# Designing a nanobody against an Alkalibacterium mRNA interferase

The target, an mRNA interferase from Alkalibacterium: MSIPESGDIILVSLDPTKGHEQGGYRPCLVISQTYYNKRVNMCVVLPITHSKKGYPFEVELPSSLKTDGVILTDSINTIDIKARSFKIIETVPDKLLNKCRNNVSKLLGT

The starting nanobody, numbered sequentially like the target: DVQLVESGGGLVQPGGSLRLSCAASESISGGWALAWYRQGPGEQRELVAVIIFSDKTDYADSVKGRFTISRDNAKNMVYLLMSNLRPEDTAVYYCNRDPDEPWGQGTQVTVSS

This is the structural model for those sequences.
Amino acid sequence: MSIPESGDIILVSLDPTKGHEQGGYRPCLVISQTYYNKRVNMCVVLPITHSKKGYPFEVELPSSLKTDGVILTDSINTIDIKARSFKIIETVPDKLLNKCRNNVSKLLGT
Amino acid sequence: DVQLVESGGGLVQPGGSLRLSCAASESISGGWALAWYRQGPGEQRELVAVIIFSDKTDYADSVKGRFTISRDNAKNMVYLLMSNLRPEDTAVYYCNRDPDEPWGQGTQVTVSS
Repeated sequence: MSIPESGDIILVSLDPTKGHEQGGYRPCLVISQTYYNKRVNMCVVLPITHSKKGYPFEVELPSSLKTDGVILTDSINTIDIKARSFKIIETVPDKLLNKCRNNVSKLLGT
Repeated sequence: DVQLVESGGGLVQPGGSLRLSCAASESISGGWALAWYRQGPGEQRELVAVIIFSDKTDYADSVKGRFTISRDNAKNMVYLLMSNLRPEDTAVYYCNRDPDEPWGQGTQVTVSS
């Protein structure tokens, strides 16, 4: 059984009815804890895009990864793993995951 | 930026077949899916078929069993083989990897008797 883990990039369809997110399949970074994901069959993700606007919450993916673009650390989404078709693409280095989590913490005031 | 150019559309009778092509200007990153969408007259654009890095595919229910998406990575091409076409398949067809990027002109498919 393939459950998304912390730091995985997954390719998944984001529902366009959830907060005006873009339709279609999109890579997303899993930032929720693996034990949470497994327990509830959900994960919290940040979408990746090629549309760079230069905002402070954009985090560029390093060229060493298969996935290119920027992570939108202010676009928090919850994905129902059982309800969505997804594919695990790769896992990011801990340094990148921690940077993204830190940005989310700043957004939330923690 | 990657440009995706659609071709292969045309006029076809019901029950017919057509193969659409999508030429990418350069190799697409393995982390991104490639998809076909269509937009009928007065309708919203809808996802038709998707192919992912490992050749995993998914289809809209309305086209399952009739349409096949495939890709040729050596040629930077994506294809949509459409069989048993119906009038409701009439639409402009688009290929895309990232909806945040500009859409191409698309290719018109018209199914009429």

All structures and binding effects here are computer predictions, not measurements.

## 1. Positions 32 and 98

The starting binder is our baseline. Its W32, in CDR1, lies against the target's P27, I48, T49 and H50 and hydrogen-bonds to H50 and D68. Its D98, in CDR3, forms a salt bridge with the target's R26 and hydrogen-bonds to H50. How do W to Y at position 32 and D to E at position 98 affect the favourability of binding?

Predicted favourability falls sharply, and no reliable pose emerges. A smaller ring and a longer acid could each disturb the fit around the target's H50, but their effects cannot be separated.

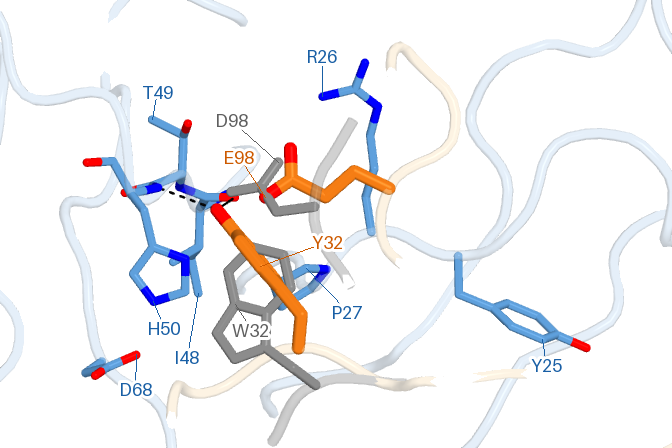
W to Y at position 32 and D to E at position 98 near target R26, H50 and D68, with old side chains gray, new ones orange and target residues blue. In every panel, a dashed line is a polar contact in that particular model; the text counts only contacts that most of the models share.

## 2. Positions 56 and 97

The binder's K56, in CDR2, has no stable contact, while its R97, in CDR3, rests on the target's H50. Would a design with K to R at position 56 and R to K at position 97 bind better or worse?

Much worse, by prediction, with no dependable pose. Both substitutions preserve charge, so side-chain shape may matter at one or both sites.

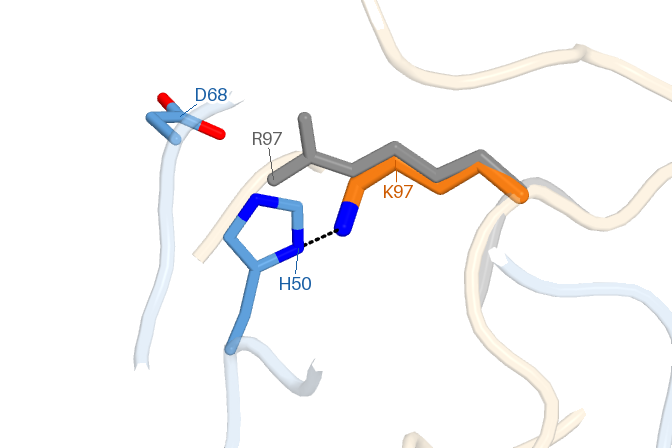
R to K at position 97, beside target H50 and D68.

## 3. Position 100

The binder's D100 hydrogen-bonds to the target's Q22 and T49, pairs with R26 and touches S51. Does D to E at position 100 cost any binding?

Yes, the predicted loss is large, and the binder cannot be placed with confidence. Glutamate keeps the charge but adds a carbon, which probably pushes the carboxylate past partners that aspartate reaches together.

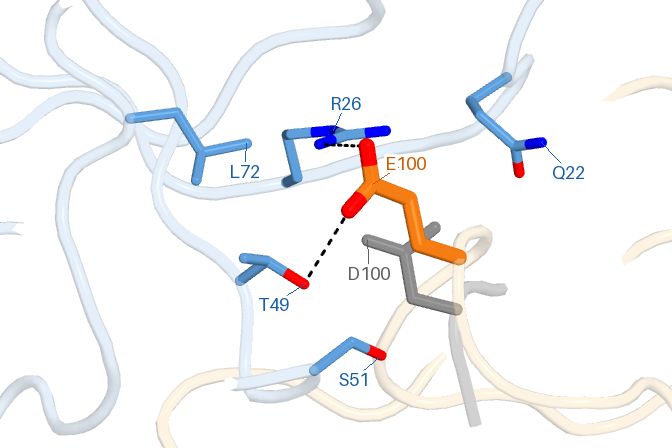
D to E at position 100, among target Q22, R26, T49 and S51.

## 4. Positions 33 and 50

The binder's A33 touches the target's L11, and its V50 touches Y25. What do A to W at position 33 and V to L at position 50 do to the favourability of binding?

It goes down in the prediction, and the pose shifts. W33 meets the target's L11 and P27, while L50 trades Y25 for L11. The binder gains contacts through Y37, F53 and D58, but its W32 leaves the target's P27 and I48, and its S29 loses a hydrogen bond. The added bulk seems to displace packing that was already useful.

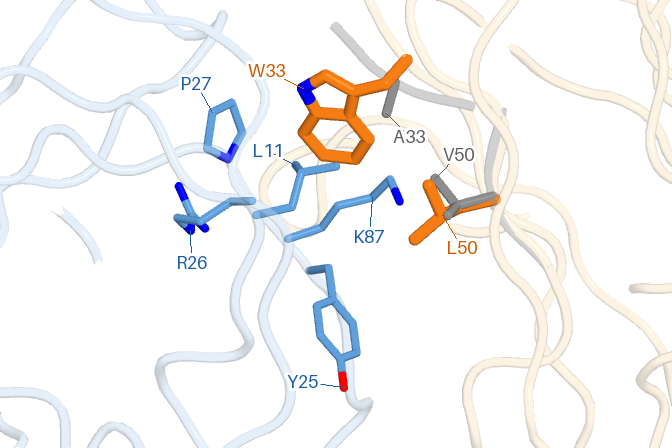
A to W at position 33 and V to L at position 50 near target L11, Y25 and P27, with the old binder laid onto the new pose.

## 5. Positions 33 and 98

In the baseline, A33 sits on the target's L11, and D98 holds the target's R26 and H50. Is a design with A to I at position 33 and D to Q at position 98 a better or worse candidate to order?

It is expected to bind far worse, and its pose is uncertain. Glutamine cannot form a salt bridge, and isoleucine may crowd a spot that fits alanine. Either could be responsible.

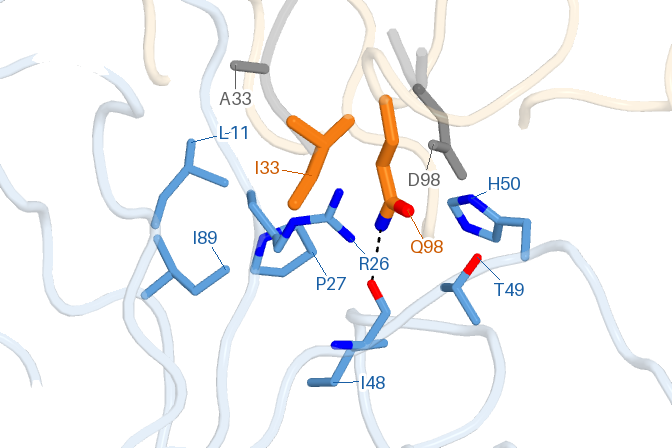
A to I at position 33 and D to Q at position 98, near target L11, R26 and H50.

## 6. Positions 54 and 58

In the binder's CDR2, S54 has no lasting contact and D58 hydrogen-bonds to the target's Y25. Do S to V at position 54 and D to Y at position 58 cost us anything?

Yes, predicted binding drops, and no trustworthy pose is found. Replacing two small polar side chains with more hydrophobic ones may suit this edge of the interface poorly.

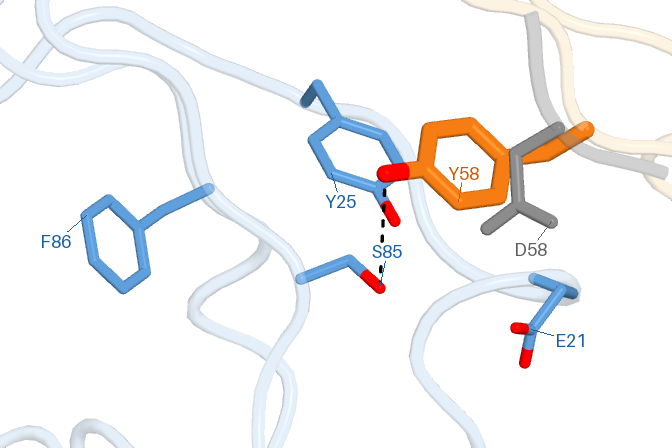
D to Y at position 58, near target E21, Y25 and S85.

## 7. Positions 29 and 56

The binder's S29 hydrogen-bonds to the backbone of the target's K66, while its K56 has no regular partner. How does binding respond to S to T at position 29 with K to R at position 56?

It is computed to become less favourable. T29 bonds to the target's D68 instead, and R56 only grazes K87. The binder's W32 and P99 gain contacts with the target's R26 and G24, respectively. These contacts do not readily explain the decline.

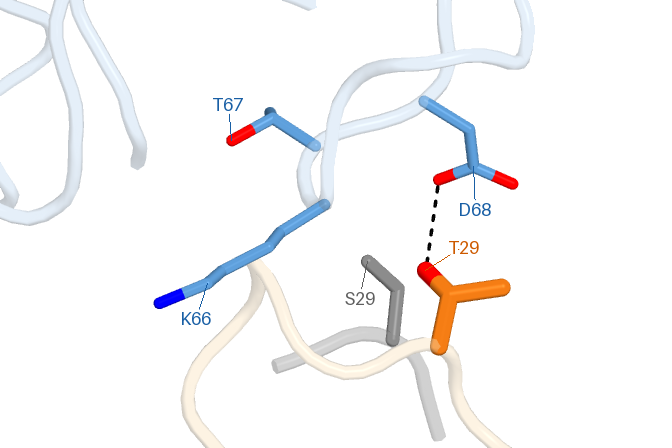
S to T at position 29, beside target K66, T67 and D68.

## 8. Position 98

The binder's D98 bridges to the target's R26 and bonds to both the backbone and side chain of H50. Does D to Y at position 98, alone, bind better or worse than the baseline?

Predicted binding is far worse, with no convincing pose. Tyrosine removes the charge and adds a large ring. Together with the designs carrying glutamate or glutamine here, this suggests a need for both negative charge and short reach.

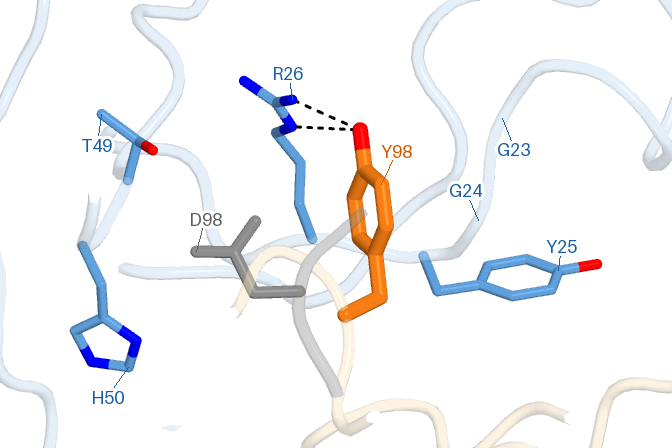
D to Y at position 98, near target R26, T49 and H50.

## 9. Positions 50 and 97

The binder's V50 rests on the target's Y25, and its R97 on H50. Is any binding lost with V to Y at position 50 and R to E at position 97?

No, predicted binding holds about level, and the baseline stays. Y50 spreads across the target's L11, Y25 and K87, E97 hydrogen-bonds to H50, and the binder's P99 gains G24 and R26. Meanwhile, the binder's I52 leaves L11, and D58 and D98 each lose a hydrogen bond. Gains and losses plausibly cancel. In this pairing, position 97 needs no positive charge.

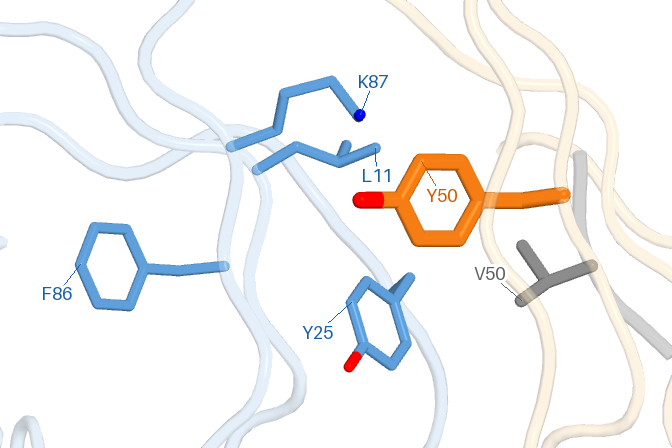
V to Y at position 50, near target L11, Y25 and K87.

## 10. Positions 54 and 97

The baseline's S54 makes no consistent contact, and its R97 lies against the target's H50. How is favourability affected by S to A at position 54 and R to I at position 97?

It declines in the prediction, leaving the pose unresolved. Branched, nonpolar isoleucine may be a poor neighbour for the histidine, though the loss of serine's hydroxyl could also contribute.

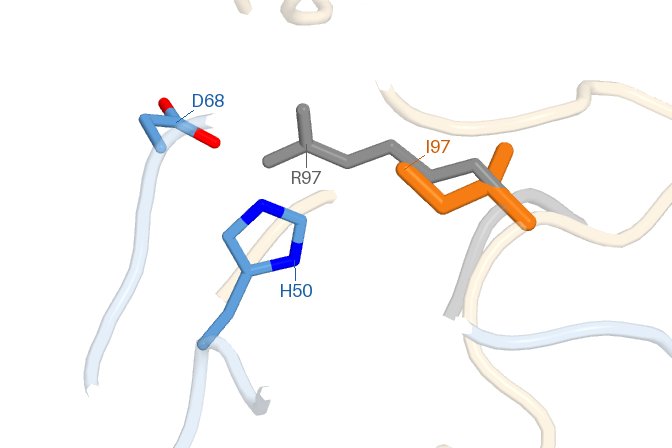
R to I at position 97, beside target H50 and D68.

## 11. Positions 29 and 31

The binder's S29 bonds to the target's K66 backbone, and its G31 brushes L11, P27, K66, T67 and I89. Would S to R at position 29 with G to H at position 31 bind better or worse?

Far worse, the prediction says, and without a credible pose. CDR1 passes close to the target here and may lack room for larger side chains, particularly in place of glycine.

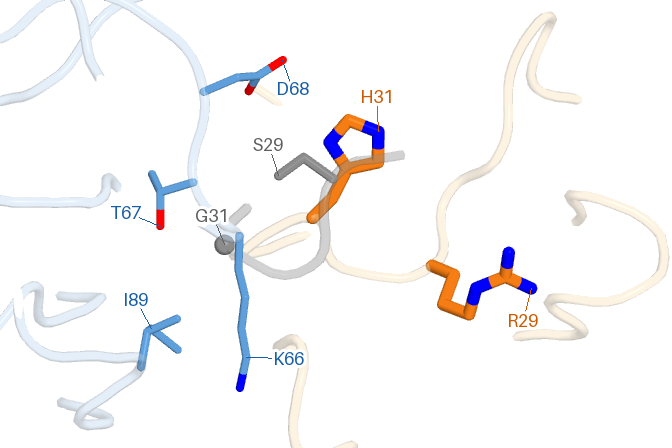
S to R at position 29 and G to H at position 31 near target K66, T67 and I89, with the variant laid onto the earlier pose.

## 12. Position 56

The binder's K56 still has no settled partner on the target. Does K to S at position 56 cost anything?

No, it gains predicted binding, and this design becomes the baseline. S56 touches and hydrogen-bonds to the target's K87. The binder's D58 switches its bond from Y25 to the target's S85, while W32 gains R26 and A33 gains Y25. Removing a long, positive side chain probably eases the approach to the positive K87.

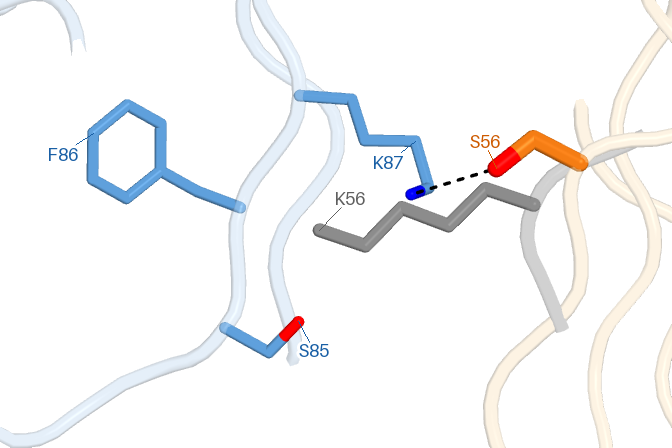
K to S at position 56, near target S85, F86 and K87.

## 13. Position 56

The baseline's S56 now touches and bonds to the target's K87. What does S to F at position 56 do to favourability?

Computed favourability drops steeply, so serine stays. F56 still touches K87 but cannot hydrogen-bond, and the contacts just gained by the binder's W32, A33 and D58 disappear. A small polar residue appears to fit better than a bulky ring.

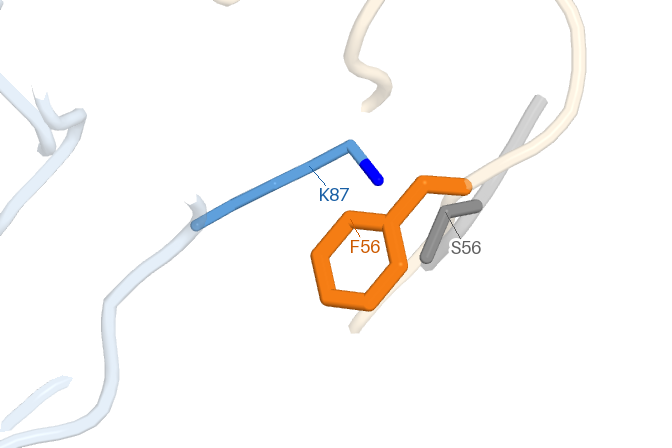
S to F at position 56, beside target K87.

## 14. Positions 29 and 99

The binder's S29 bonds to the target's K66 backbone, and its P99 lies against G24 and R26. Is binding better or worse with S to A at position 29 and P to T at position 99?

Predicted binding improves, and both substitutions join the baseline. A29 has no stable contact, but T99 hydrogen-bonds to the target's R26. The binder's L47 gains the target's G24, and F53 gains L11 and K87. The binder's W32 and A33 lose their recently added contacts, and S56 loses its hydrogen bond, so that bond is evidently dispensable. Threonine's polar grip on R26 is a plausible benefit, though neither substitution is tested alone.

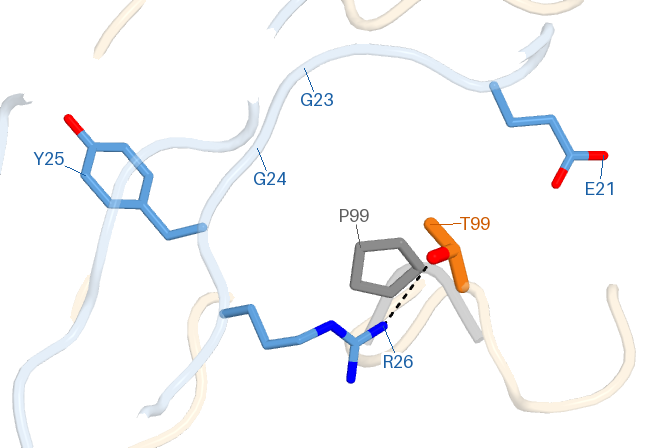
P to T at position 99, near target G24, Y25 and R26.

## 15. Positions 54 and 58

In this baseline, S54 has no firm contact and D58 only skims the target's Y25. Do S to D at position 54 and D to E at position 58 carry a cost?

No, binding is predicted to strengthen, and both are carried forward. D54 forms a salt bridge with the target's K87, while E58 lies against Y25 and hydrogen-bonds to it. Complementary charge and longer reach probably help, in unknown proportions.

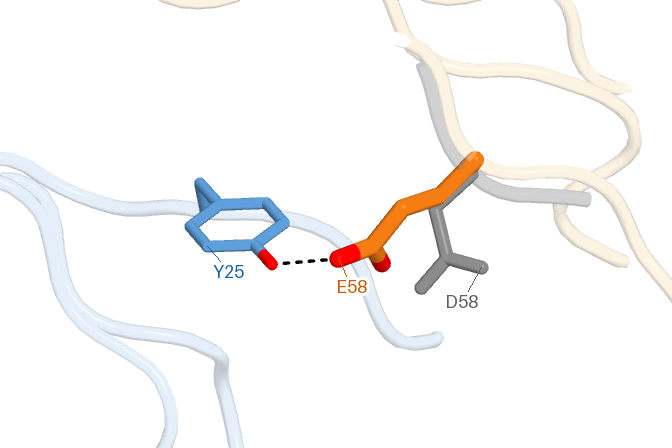
D to E at position 58, beside target Y25.

## 16. Positions 99 and 101

The binder's T99 bonds to the target's R26, and its E101 rests on H50. How do T to E at position 99 and E to Y at position 101 change favourability?

It falls greatly in the prediction, and no reliable pose remains. A third consecutive acid, between the binder's D98 and D100, may strain the loop, or tyrosine may fit poorly against H50.

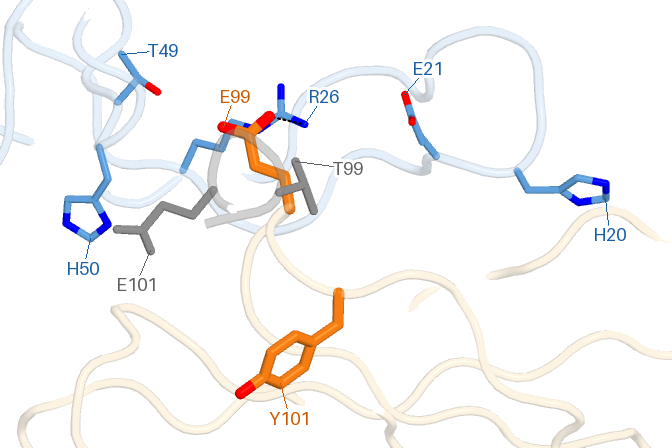
T to E at position 99 and E to Y at position 101, near target R26, T49 and H50.

## 17. Positions 54 and 101

The binder's D54 pairs with the target's K87, and its E101 touches H50. Would D to K at position 54 with E to S at position 101 bind better or worse?

It is expected to bind much worse, and its placement is uncertain. Lysine likely repels K87, while serine may fall short of H50. The effects cannot be disentangled.

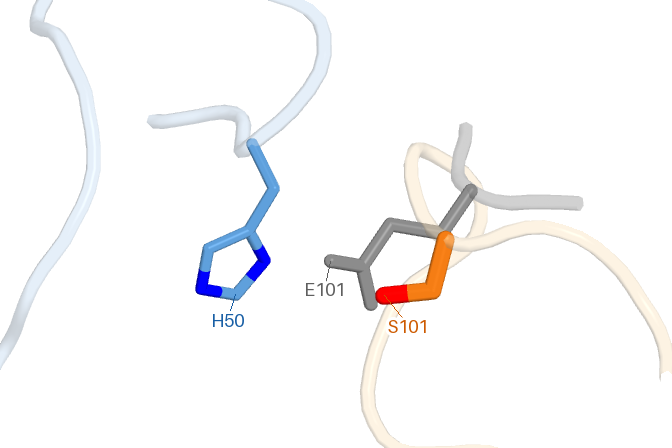
E to S at position 101 beside target H50, with the variant laid onto the earlier pose.

## What this target wants

Design 15 is the best overall, carrying A29, D54, S56, E58 and T99. It has a confidently modelled interface and is predicted to bind far better than the start.

Its sequence: DVQLVESGGGLVQPGGSLRLSCAASESIAGGWALAWYRQGPGEQRELVAVIIFDDSTEYADSVKGRFTISRDNAKNMVYLLMSNLRPEDTAVYYCNRDTDEPWGQGTQVTVSS

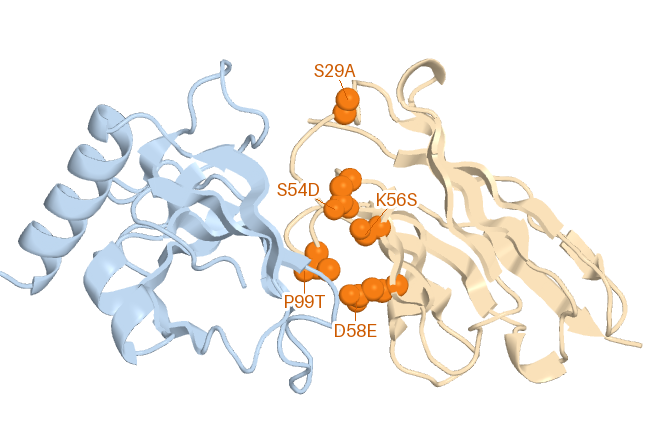
The final complex, with the target pale blue, the binder pale orange and side chains that differ from the start as orange spheres.

The predictions favor short acids at binder positions 98 and 100, where both aspartates pair with the target's R26 and bond to H50 and T49, respectively. Single substitutions at either site bring large predicted losses. The binder's T99 adds a hydrogen bond to R26, while R97 and E101 touch H50, and R97 also pairs with the target's D68.

In CDR1, they favor keeping W32 against the target's P27, I48, T49 and H50, with small neighbours at positions 29, 31 and 33, although this evidence comes from paired substitutions. The binder's G31 bonds backbone to backbone with the target's K66.

In CDR2, the binder's V50, I52 and F53 provide hydrophobic cover for the target's L11, Y25, K87 and I89. Around them, the predictions favor an acid at position 54 for K87, a small polar residue at 56, and glutamate at 58 to reach Y25.

They argue against positive charge facing the target's K87, a bulky ring at binder position 56, added bulk beside W32, and lengthening either CDR3 aspartate, even when the charge is preserved.